The target is the B12-binding domain of dimethylamine corrinoid protein 2 from Methanosarcina acetivorans.

Target sequence: LGVIVNGTVEGDVHDIGKSIVSTMLQSAGFEVHDIGRDVPIKNFVEKAKEVNADMIGLSALMTTTMQGQRDVIELLKEEGMRERVKVMVGGAPATQAWADKIGADCYAENASEAVAKAKELLLGK

Starting antibody Fv, numbered sequentially along its heavy (H:) and light (L:) chains: VH: QVQLVQSGAEVKKPGASVKVSCKAFGYTFTSYVMHWVRQAPGQGLEWVGWIAPKRGTTRYAQKFQGRVTMTRDTSISTAYMELSRLRSDDTAVYYCARQDSSARSTTFSWGQGTMVTVSS VL: DIQMTQSPSSVSASVGDRVTIACQASQYVRPFVNWYQQRPGKAPQLLIYKASNLQSGVPSRFSGSGSGTDFTLTINSLQPEDFATYYCQQYNQDPFTFGGGTKLEIK

Backbone model:
Amino acid sequence: LGVIVNGTVEGDVHDIGKSIVSTMLQSAGFEVHDIGRDVPIKNFVEKAKEVNADMIGLSALMTTTMQGQRDVIELLKEEGMRERVKVMVGGAPATQAWADKIGADCYAENASEAVAKAKELLLGK
Amino acid sequence: QVQLVQSGAEVKKPGASVKVSCKAFGYTFTSYVMHWVRQAPGQGLEWVGWIAPKRGTTRYAQKFQGRVTMTRDTSISTAYMELSRLRSDDTAVYYCARQDSSARSTTFSWGQGTMVTVSS
Amino acid sequence: DIQMTQSPSSVSASVGDRVTIACQASQYVRPFVNWYQQRPGKAPQLLIYKASNLQSGVPSRFSGSGSGTDFTLTINSLQPEDFATYYCQQYNQDPFTFGGGTKLEIK
Repeated sequence: LGVIVNGTVEGDVHDIGKSIVSTMLQSAGFEVHDIGRDVPIKNFVEKAKEVNADMIGLSALMTTTMQGQRDVIELLKEEGMRERVKVMVGGAPATQAWADKIGADCYAENASEAVAKAKELLLGK
Repeated sequence: QVQLVQSGAEVKKPGASVKVSCKAFGYTFTSYVMHWVRQAPGQGLEWVGWIAPKRGTTRYAQKFQGRVTMTRDTSISTAYMELSRLRSDDTAVYYCARQDSSARSTTFSWGQGTMVTVSS
Repeated sequence: DIQMTQSPSSVSASVGDRVTIACQASQYVRPFVNWYQQRPGKAPQLLIYKASNLQSGVPSRFSGSGSGTDFTLTINSLQPEDFATYYCQQYNQDPFTFGGGTKLEIK
């Protein structure tokens, strides 16, 4: 269905919600590369290149780590990858308004919504 | 309006190096990737690599890995491509091309080209 | 690397003709293909981006279609200025690669 890199941004050690999202995306038929938690900004972009990802999923569970979501988007722009990679943001402090502000492609409130949004963005549903 | 102005034609001997420059006008130089593409006489276009000017990150085509170096000077909005250990089949026009990428499109603006001739 | 196979390598046509140029990718490239026109002695110029979108300032007689691996550039009602070489380019992944070109000549 598509290739997704999923992780929790640098400085954020929360793993459970991100892992649930990864599991549900895998069950839905996506190729998921779960790169863990406390993931350096550059590692998201490098992994996306390595596997030719269609999407990056970015979890942040603290207001202080949400900036990492913006930083990934900016690095994608700096390296000319922004069109080729969709960006989904999630985590308790994230909102649709935040996703819009940083230029993400979507916000997912929970794992079920993450699956639905990934299908919509990658499959045209 | 985006404009890329490249350095003048070069004639080199086999074994030498060449450094081509590309000065950018009309946009924020550090915000956009700069590509280098070459075209041998009568032949098609061949990608050499790119540089992301803000951090200096580079990617090179495997064919050129070890012989090409891409750099930039952000104070004068200029990108450089240096190709070493030249051989006759490196004779080509070398273009710089600025990549404009958004969430929805990727387009390119090209320099005028620099002819590099490698002959004994 | 993704190979872009472009056909035909050359075509002779008359002003007013319709010409179709094909480009096939060796791997799935989504719609991430651009088309360029190159006149002798000049840099390539973008015609079509993202498979089917007309670049600003390009005449509407040019159109692009395709997704996945098969892409097409069509020129309706050829004009004298359209006699040039045309290239497709994929940007799905590094290295970005070009088709071998199609030289469009006056018949």

Every structure here is computed, and every effect on binding is a prediction rather than a measurement.

## Variant 1: H:Arg55Ile, H:Ser102Tyr

H:Arg55 forms a salt bridge with target Glu78, and H:Ser102 makes a backbone-to-backbone hydrogen bond with target Glu83. If you make H:Arg55Ile and H:Ser102Tyr, predicted binding falls sharply. No reliable complex emerges, but isoleucine cannot keep the salt bridge, and tyrosine may crowd the loop. The starting design stays.

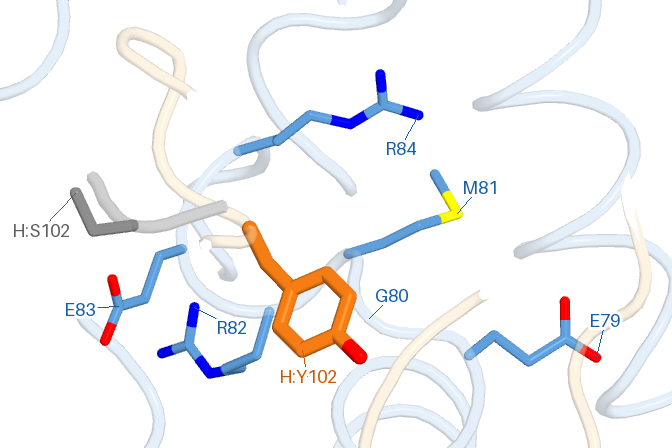
H:Ser102Tyr with target residues Glu79 to Arg84, showing the old side chain in gray, the new one in orange and the target in blue. Here and below, any dashes link polar atoms that lie close in one sampled model; the text counts only contacts that most of the models share.

## Variant 2: H:Ser101Thr, L:Phe32Asn

H:Ser101 rests against target Gly80, and L:Phe32 against target Glu83 and Arg84. The binder is changed by H:Ser101Thr and L:Phe32Asn, and what follows is a large predicted impairment. The binder's placement becomes uncertain, possibly because asparagine cannot replace the ring's broad packing surface. Neither mutation is kept.

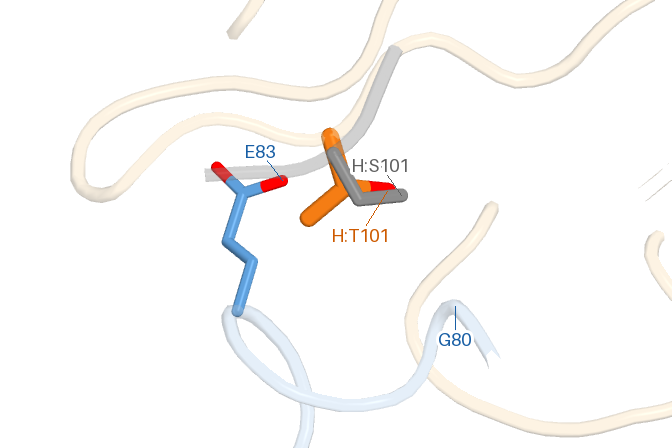
H:Ser101Thr with target Gly80 and Glu83.

## Variant 3: H:Arg55Val, L:Arg30Phe

H:Arg55 pairs with target Glu78, while L:Arg30 pairs with target Asp54 and hydrogen-bonds to the backbone of target Arg84. Modeled here are H:Arg55Val and L:Arg30Phe, which appear to impair binding severely. The new contacts cannot be trusted, but depriving two carboxylates of positive partners is a plausible cause. Both arginines stay.

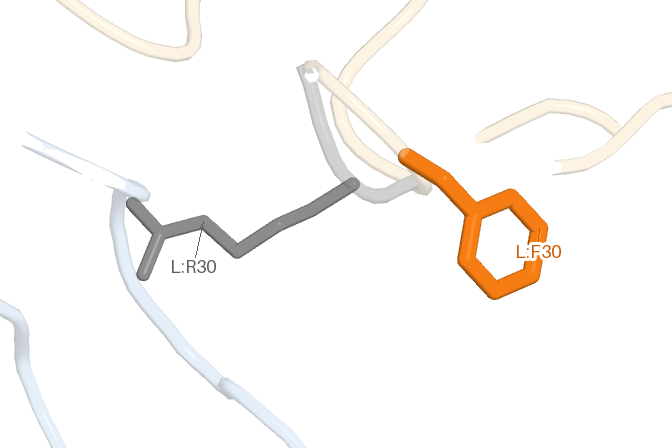
L:Arg30Phe, with the old binder superimposed on the new pose.

## Variant 4: H:Arg59Tyr, L:Phe32Tyr

H:Arg59 forms a salt bridge with target Glu46 but lies near the like charge of target Lys49; L:Phe32 covers target Glu83 and Arg84. Modeling suggests that, upon H:Arg59Tyr and L:Phe32Tyr, the binder loses much of its affinity. Without a dependable structure, the missing charge and the hydroxyl added at L:32 are both suspects. The variant is dropped.

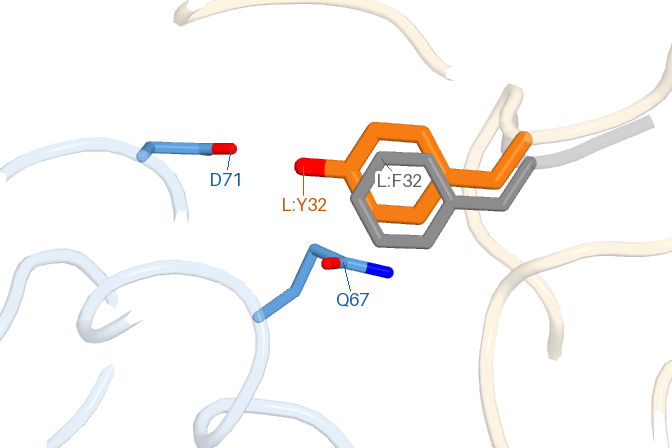
L:Phe32Tyr with target Gln67 and Asp71, the old binder superimposed on the new pose.

## Variant 5: H:Ser101Val, H:Ala103Pro

In CDR-H3, H:Ser101 meets target Gly80, and H:Ala103 only grazes target Arg82, Glu83 and Lys86. If you make H:Ser101Val and H:Ala103Pro, predicted binding drops steeply. No clear binding mode remains; branched valine and rigid proline may together distort the loop. The starting design is still the best so far.

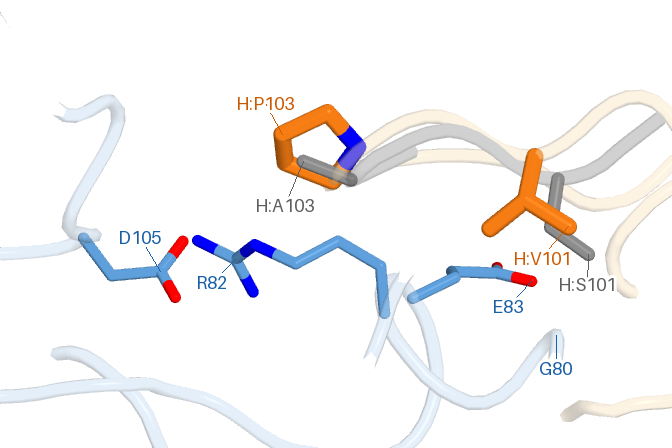
H:Ala103Pro and H:Ser101Val with target Gly80, Arg82, Glu83 and Asp105.

## Variant 6: H:Ser101Thr, L:Arg30Lys

H:Ser101 lies on target Gly80, and L:Arg30 engages target Asp54 and the backbone of target Arg84. The binder is changed by H:Ser101Thr and L:Arg30Lys, and a slight predicted enhancement follows.

Threonine extends its packing to target Arg82 and Glu83. Lysine keeps the salt bridge and moves its hydrogen bond to the backbone of target Asn52. Either may help, perhaps partly offset by L:Lys50 now lying near target Lys86. This becomes the best design so far.

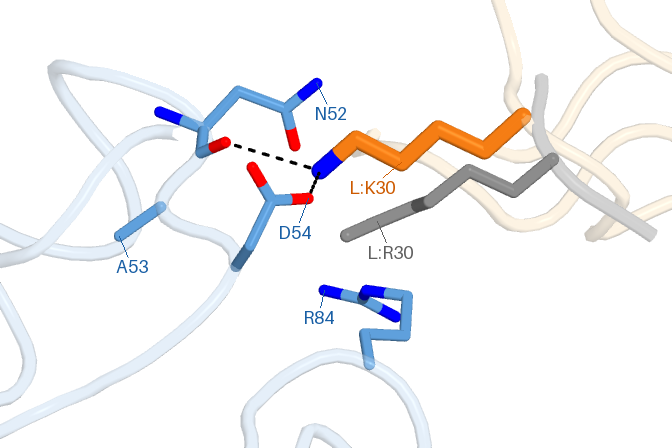
L:Arg30Lys with target Asn52, Ala53, Asp54 and Arg84.

## Variant 7: H:Val33Ser, H:Thr101Ser

H:Val33 sits against target Glu79, and H:Thr101 against target Gly80, Arg82 and Glu83. What is modeled is H:Val33Ser with the reversion H:Thr101Ser, and the pair appears to enhance binding.

H:Ser33 makes little contact, but H:Ser101 now hydrogen-bonds to the target backbone at Gly80, Arg82 and Glu83. It lacks these bonds in the starting design, so a smaller H:33 may let the loop seat differently. H:Arg55 also reaches target Leu75, although the light chain loses some packing and its salt bridge to target Glu83. Both mutations carry forward.

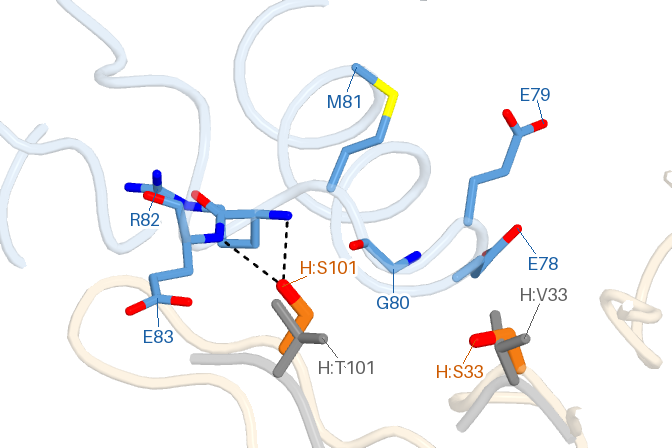
H:Thr101Ser and H:Val33Ser with target residues Glu78 to Glu83.

## Variant 8: H:Ser101Val, H:Ala103Pro

H:Ser101 now bonds to the target backbone, while H:Ala103 skims the surface around target Arg82. Modeling suggests that H:Ser101Val and H:Ala103Pro cost this binder much of its affinity.

Valine packs against target Lys77 and Arg82, and proline against the same arginine, but the serine's hydrogen bonds vanish, as does the backbone bond from H:Thr106 to target Glu83. Packing seems a poor substitute for satisfying these polar groups. Neither mutation is kept.

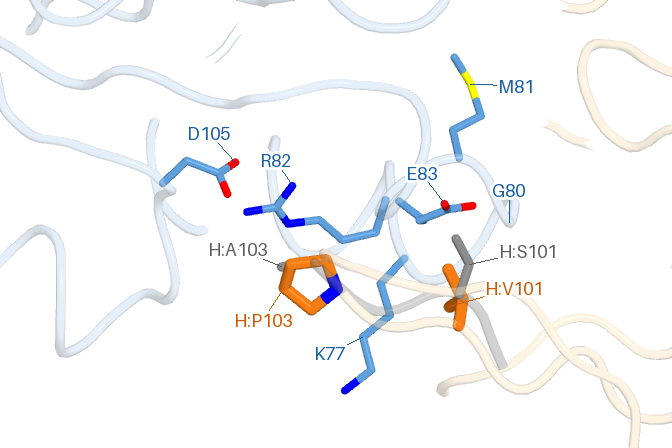
H:Ser101Val and H:Ala103Pro with target Lys77, Gly80 to Glu83, and Asp105.

## Variant 9: L:Phe32His, L:Lys50Ser

L:Phe32 leans on target Arg84, and L:Lys50 on target Glu83, close to target Lys86. If you make L:Phe32His and L:Lys50Ser, predicted binding goes far down. The complex is poorly defined, but lost packing may outweigh any relief of repulsion between the lysines. Variant 7 stands.

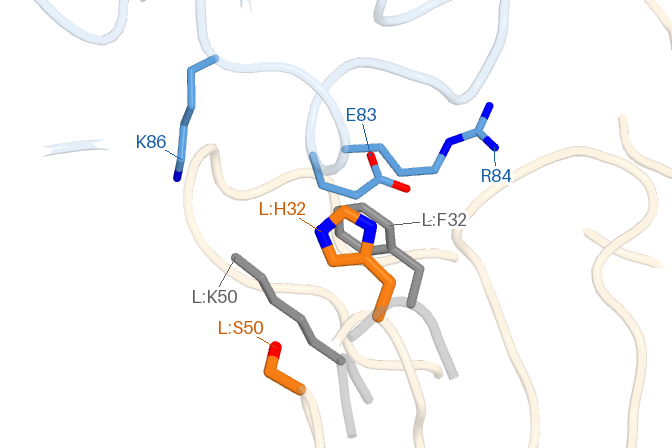
L:Phe32His and L:Lys50Ser with target Glu83, Arg84 and Lys86.

## Variant 10: H:Ser101Thr, H:Ala103Pro, H:Ser105Thr

H:Ser101 holds the target backbone, whereas H:Ala103 and H:Ser105 merely brush the area around target Glu83. The binder is changed by H:Ser101Thr, H:Ala103Pro and H:Ser105Thr, and a severe predicted impairment follows. No trustworthy contacts explain it. Threonine retains a hydroxyl, so added bulk or restricted loop geometry may be responsible. All three are discarded.

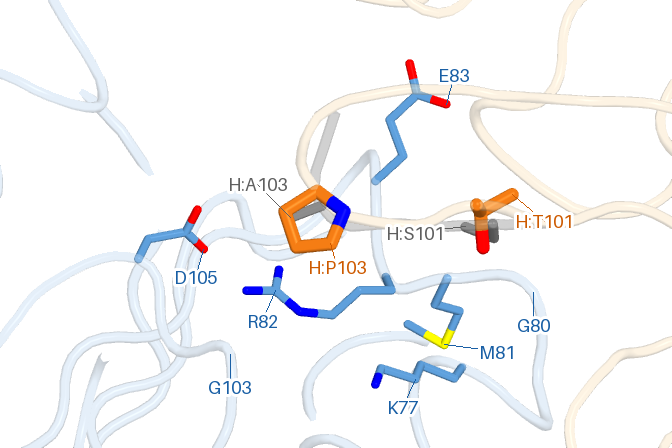
H:Ser101Thr and H:Ala103Pro with target Lys77, Gly80 to Glu83, and Asp105.

## Variant 11: H:Tyr32Asp, H:Ala103Pro, L:Asp94Glu

H:Tyr32 scarcely reaches target Glu78, H:Ala103 sits loosely by target Arg82, and L:Asp94 has no consistent partner. Modeled together, H:Tyr32Asp, H:Ala103Pro and L:Asp94Glu appear to enhance binding.

Target Lys77 gains salt bridges with H:Asp32 and H:Asp100, plus a hydrogen bond with the H:Ser101 backbone. L:Glu94 pairs with target Lys49, probably through its longer reach, and proline rests on target Arg82. The credit cannot be divided, but proline seems acceptable here, with H:Ser101 intact. This becomes the best design so far.

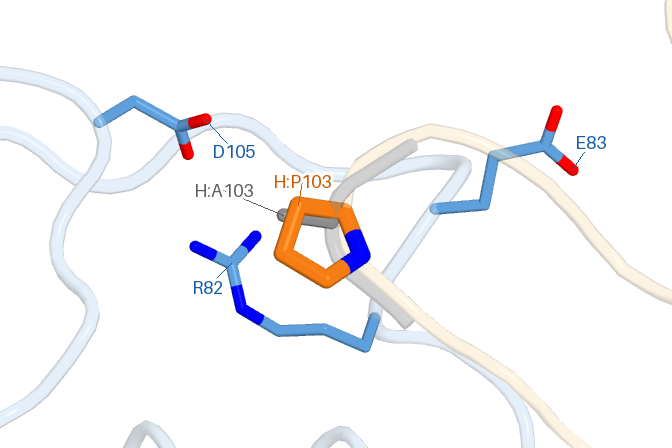
H:Ala103Pro with target Arg82, Glu83 and Asp105.

## Variant 12: H:Thr57His, L:Phe96Gln

H:Thr57 and L:Phe96 make only marginal contact with target Glu79 and Arg84, respectively. Modeling suggests that, upon H:Thr57His and L:Phe96Gln, affinity falls greatly.

Histidine hydrogen-bonds to target Glu79, while glutamine finds no lasting partner. H:Lys54 abandons target Glu78 for Glu74, and H:Ser31 and H:Ala52 engage the vacated glutamate. The interface may have shifted unfavorably, though these contacts hardly explain so large a loss. Variant 11 stands.

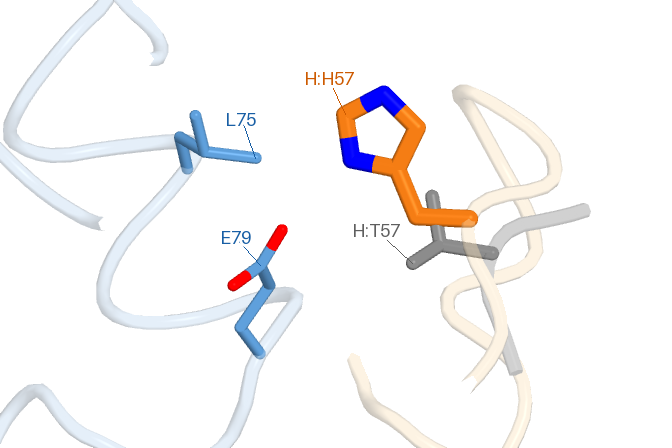
H:Thr57His with target Leu75 and Glu79.

## Variant 13: H:Ser101Val, H:Arg104Asp, H:Ser105Lys

H:Ser101 bonds to the target backbone, while H:Arg104 and H:Ser105 only graze target Glu83. If you make H:Ser101Val, H:Arg104Asp and H:Ser105Lys, predicted binding goes down. The new charges remain peripheral. Valine keeps the main-chain bond to target Lys77 but has no hydroxyl, and H:Thr106 loses its backbone bond to target Glu83. Missing hydrogen bonds are the likely cost, and the variant is dropped.

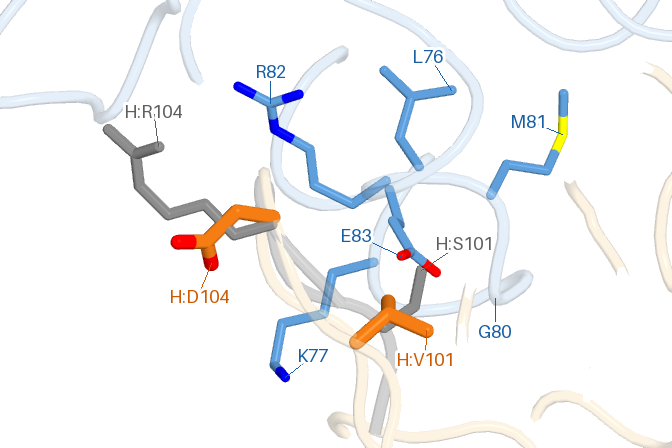
H:Ser101Val and H:Arg104Asp with target Leu76, Lys77 and Gly80 to Glu83.

## Variant 14: H:Lys54Tyr, H:Thr106Lys

H:Lys54 forms a salt bridge with target Glu78, and H:Thr106 hydrogen-bonds to target Glu83 through both backbone and side chain. The binder is changed by H:Lys54Tyr and H:Thr106Lys, with a large predicted impairment. Its orientation becomes unreliable, perhaps because tyrosine lacks the charge and lysine cannot mimic a short hydroxyl side chain. Neither is kept.

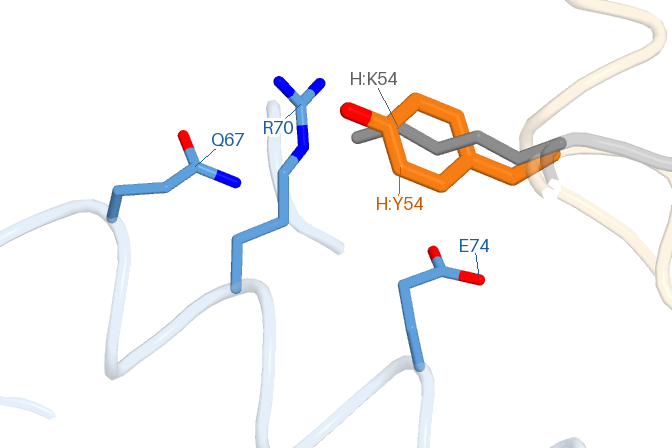
H:Lys54Tyr with target Gln67, Arg70 and Glu74, the old binder superimposed on the new pose.

## Variant 15: H:Asp32His, H:Pro103Ala

H:Asp32 pairs with target Lys77, and H:Pro103 lies against target Arg82. What is modeled is H:Asp32His with H:Pro103Ala, and it appears to impair binding. Both replacements make only faint contact. H:Asp100 loses target Lys77, and H:Ser101 loses its bonds to target Lys77 and Glu83, suggesting that the aspartate, the proline or both help position CDR-H3. Variant 11 stands.

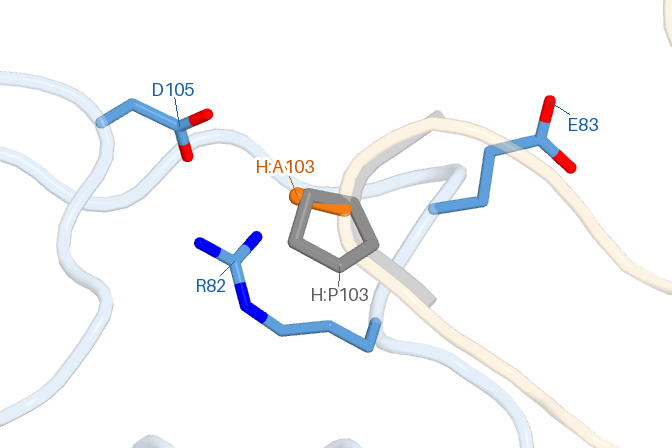
H:Pro103Ala with target Arg82, Glu83 and Asp105.

## Variant 16: H:Asp32Gly, H:Ser101Val, L:Asn92Ile

H:Asp32 and H:Ser101 engage target Lys77 and the nearby target backbone, while the L:Asn92 backbone bonds to target Arg84. Modeling suggests that, upon H:Asp32Gly, H:Ser101Val and L:Asn92Ile, much affinity is lost. No convincing complex forms, plausibly because a charge and a hydroxyl disappear together. The variant is set aside.

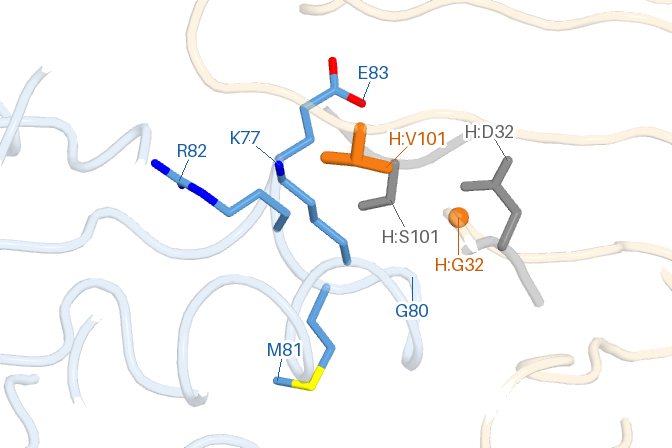
H:Ser101Val and H:Asp32Gly with target Lys77 and Gly80 to Glu83.

## Variant 17: H:Thr30His, H:Gln99Val, L:Tyr91Gln

H:Thr30 brushes target Glu78, H:Gln99 bonds to the backbone of target Gly80, and L:Tyr91 both packs and hydrogen-bonds with target Glu83 and Arg84. If you make H:Thr30His, H:Gln99Val and L:Tyr91Gln, predicted binding plunges. The new geometry is uncertain, but losing the H:99 amide and the L:91 ring probably matters most. None carries forward.

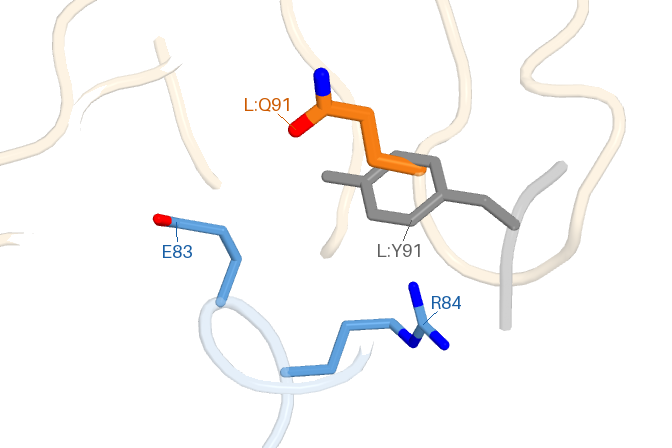
L:Tyr91Gln with target Glu83 and Arg84.

## Variant 18: H:Ala52Lys, L:Lys30Tyr

H:Ala52 lies at the edge of target Glu78, and L:Lys30 engages target Asp54 and the backbone of target Asn52. The binder is changed by H:Ala52Lys and L:Lys30Tyr, and a major predicted impairment follows. It cannot be placed with confidence; tyrosine forfeits the salt bridge, and lysine may not fit in alanine's space. Both are rejected.

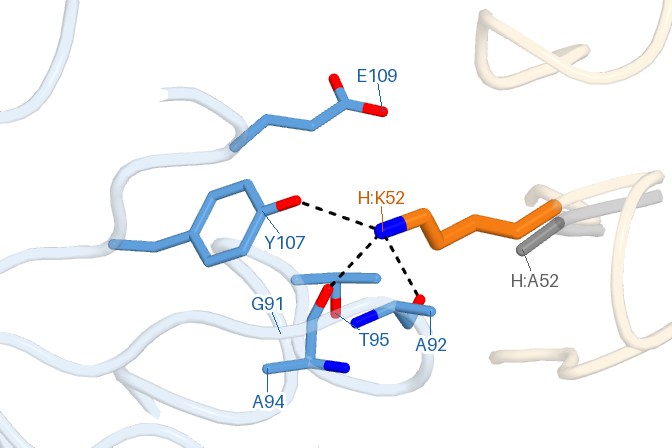
H:Ala52Lys with target Gly91, Ala92, Ala94, Thr95, Tyr107 and Glu109, the old binder superimposed on the new pose.

## Variant 19: H:Ser101Val, H:Ser102Gly, H:Arg104Asp

H:Ser101 and H:Ser102 bond to the target backbone around Glu83, which H:Arg104 hardly contacts. Modeled here are H:Ser101Val, H:Ser102Gly and H:Arg104Asp, which appear to impair binding.

Glycine preserves its backbone bond, and aspartate pairs with target Lys86 but approaches the like charge of target Asp105. Valine gives up the hydroxyl's bonds, and H:Gln99 releases target Gly80. These losses probably outweigh the new salt bridge, and the variant is dropped.

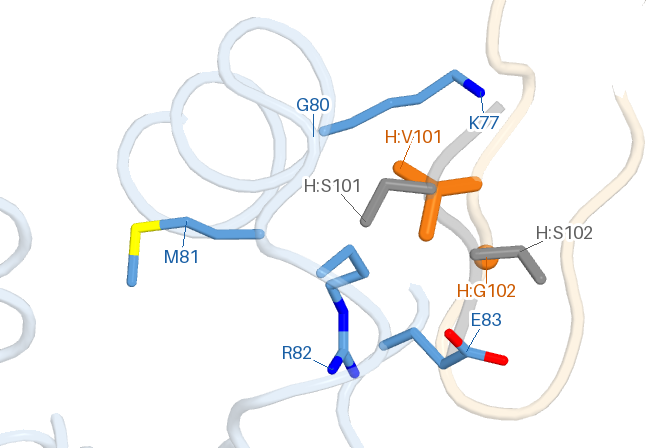
H:Ser101Val and H:Ser102Gly with target Lys77 and Gly80 to Glu83.

## The resulting design

Variant 11 is the overall best, with a confidently modeled interface and far better predicted binding than the start. Its net mutations are H:Tyr32Asp, H:Val33Ser, H:Ala103Pro, L:Arg30Lys and L:Asp94Glu.

Final sequence: VH: QVQLVQSGAEVKKPGASVKVSCKAFGYTFTSDSMHWVRQAPGQGLEWVGWIAPKRGTTRYAQKFQGRVTMTRDTSISTAYMELSRLRSDDTAVYYCARQDSSPRSTTFSWGQGTMVTVSS VL: DIQMTQSPSSVSASVGDRVTIACQASQYVKPFVNWYQQRPGKAPQLLIYKASNLQSGVPSRFSGSGSGTDFTLTINSLQPEDFATYYCQQYNQEPFTFGGGTKLEIK

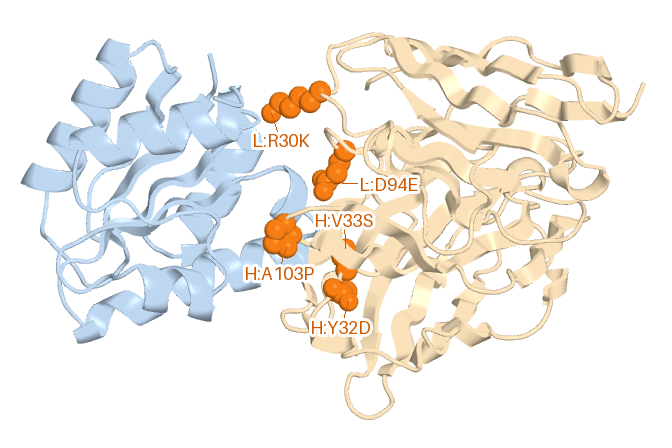
The final complex, with the target pale blue, the binder pale orange and the side chains that differ from the start as orange spheres.

## What this target wants

The predictions favor a polar fit to the target stretch from Lys77 to Arg84, where Gly80 links two helical segments. Because no mutation is tested alone, each preference is an inference.

At the center, they favor a small hydroxyl side chain at H:101 and an amide at H:99 to bond with the target backbone, and threonine at H:106 for target Glu83. Serine at H:33 and proline at H:103 suit this arrangement. Aromatic rings supply packing: H:Trp50 on target Glu79, and L:Phe32 and L:Tyr91 on target Glu83 and Arg84.

Around that center, they favor complementary charges. Basic residues at H:54 and H:55 meet target Glu78, and one at L:30 meets target Asp54. Aspartates at H:32 and H:100 meet target Lys77, and glutamate at L:94 reaches target Lys49.

The predictions disfavor valine at H:101, replacement of the light chain's contacting aromatics, and trading salt bridges for hydrophobic bulk. A new contact appears to be a poor bargain when it costs the hydrogen bonds to the target's backbone.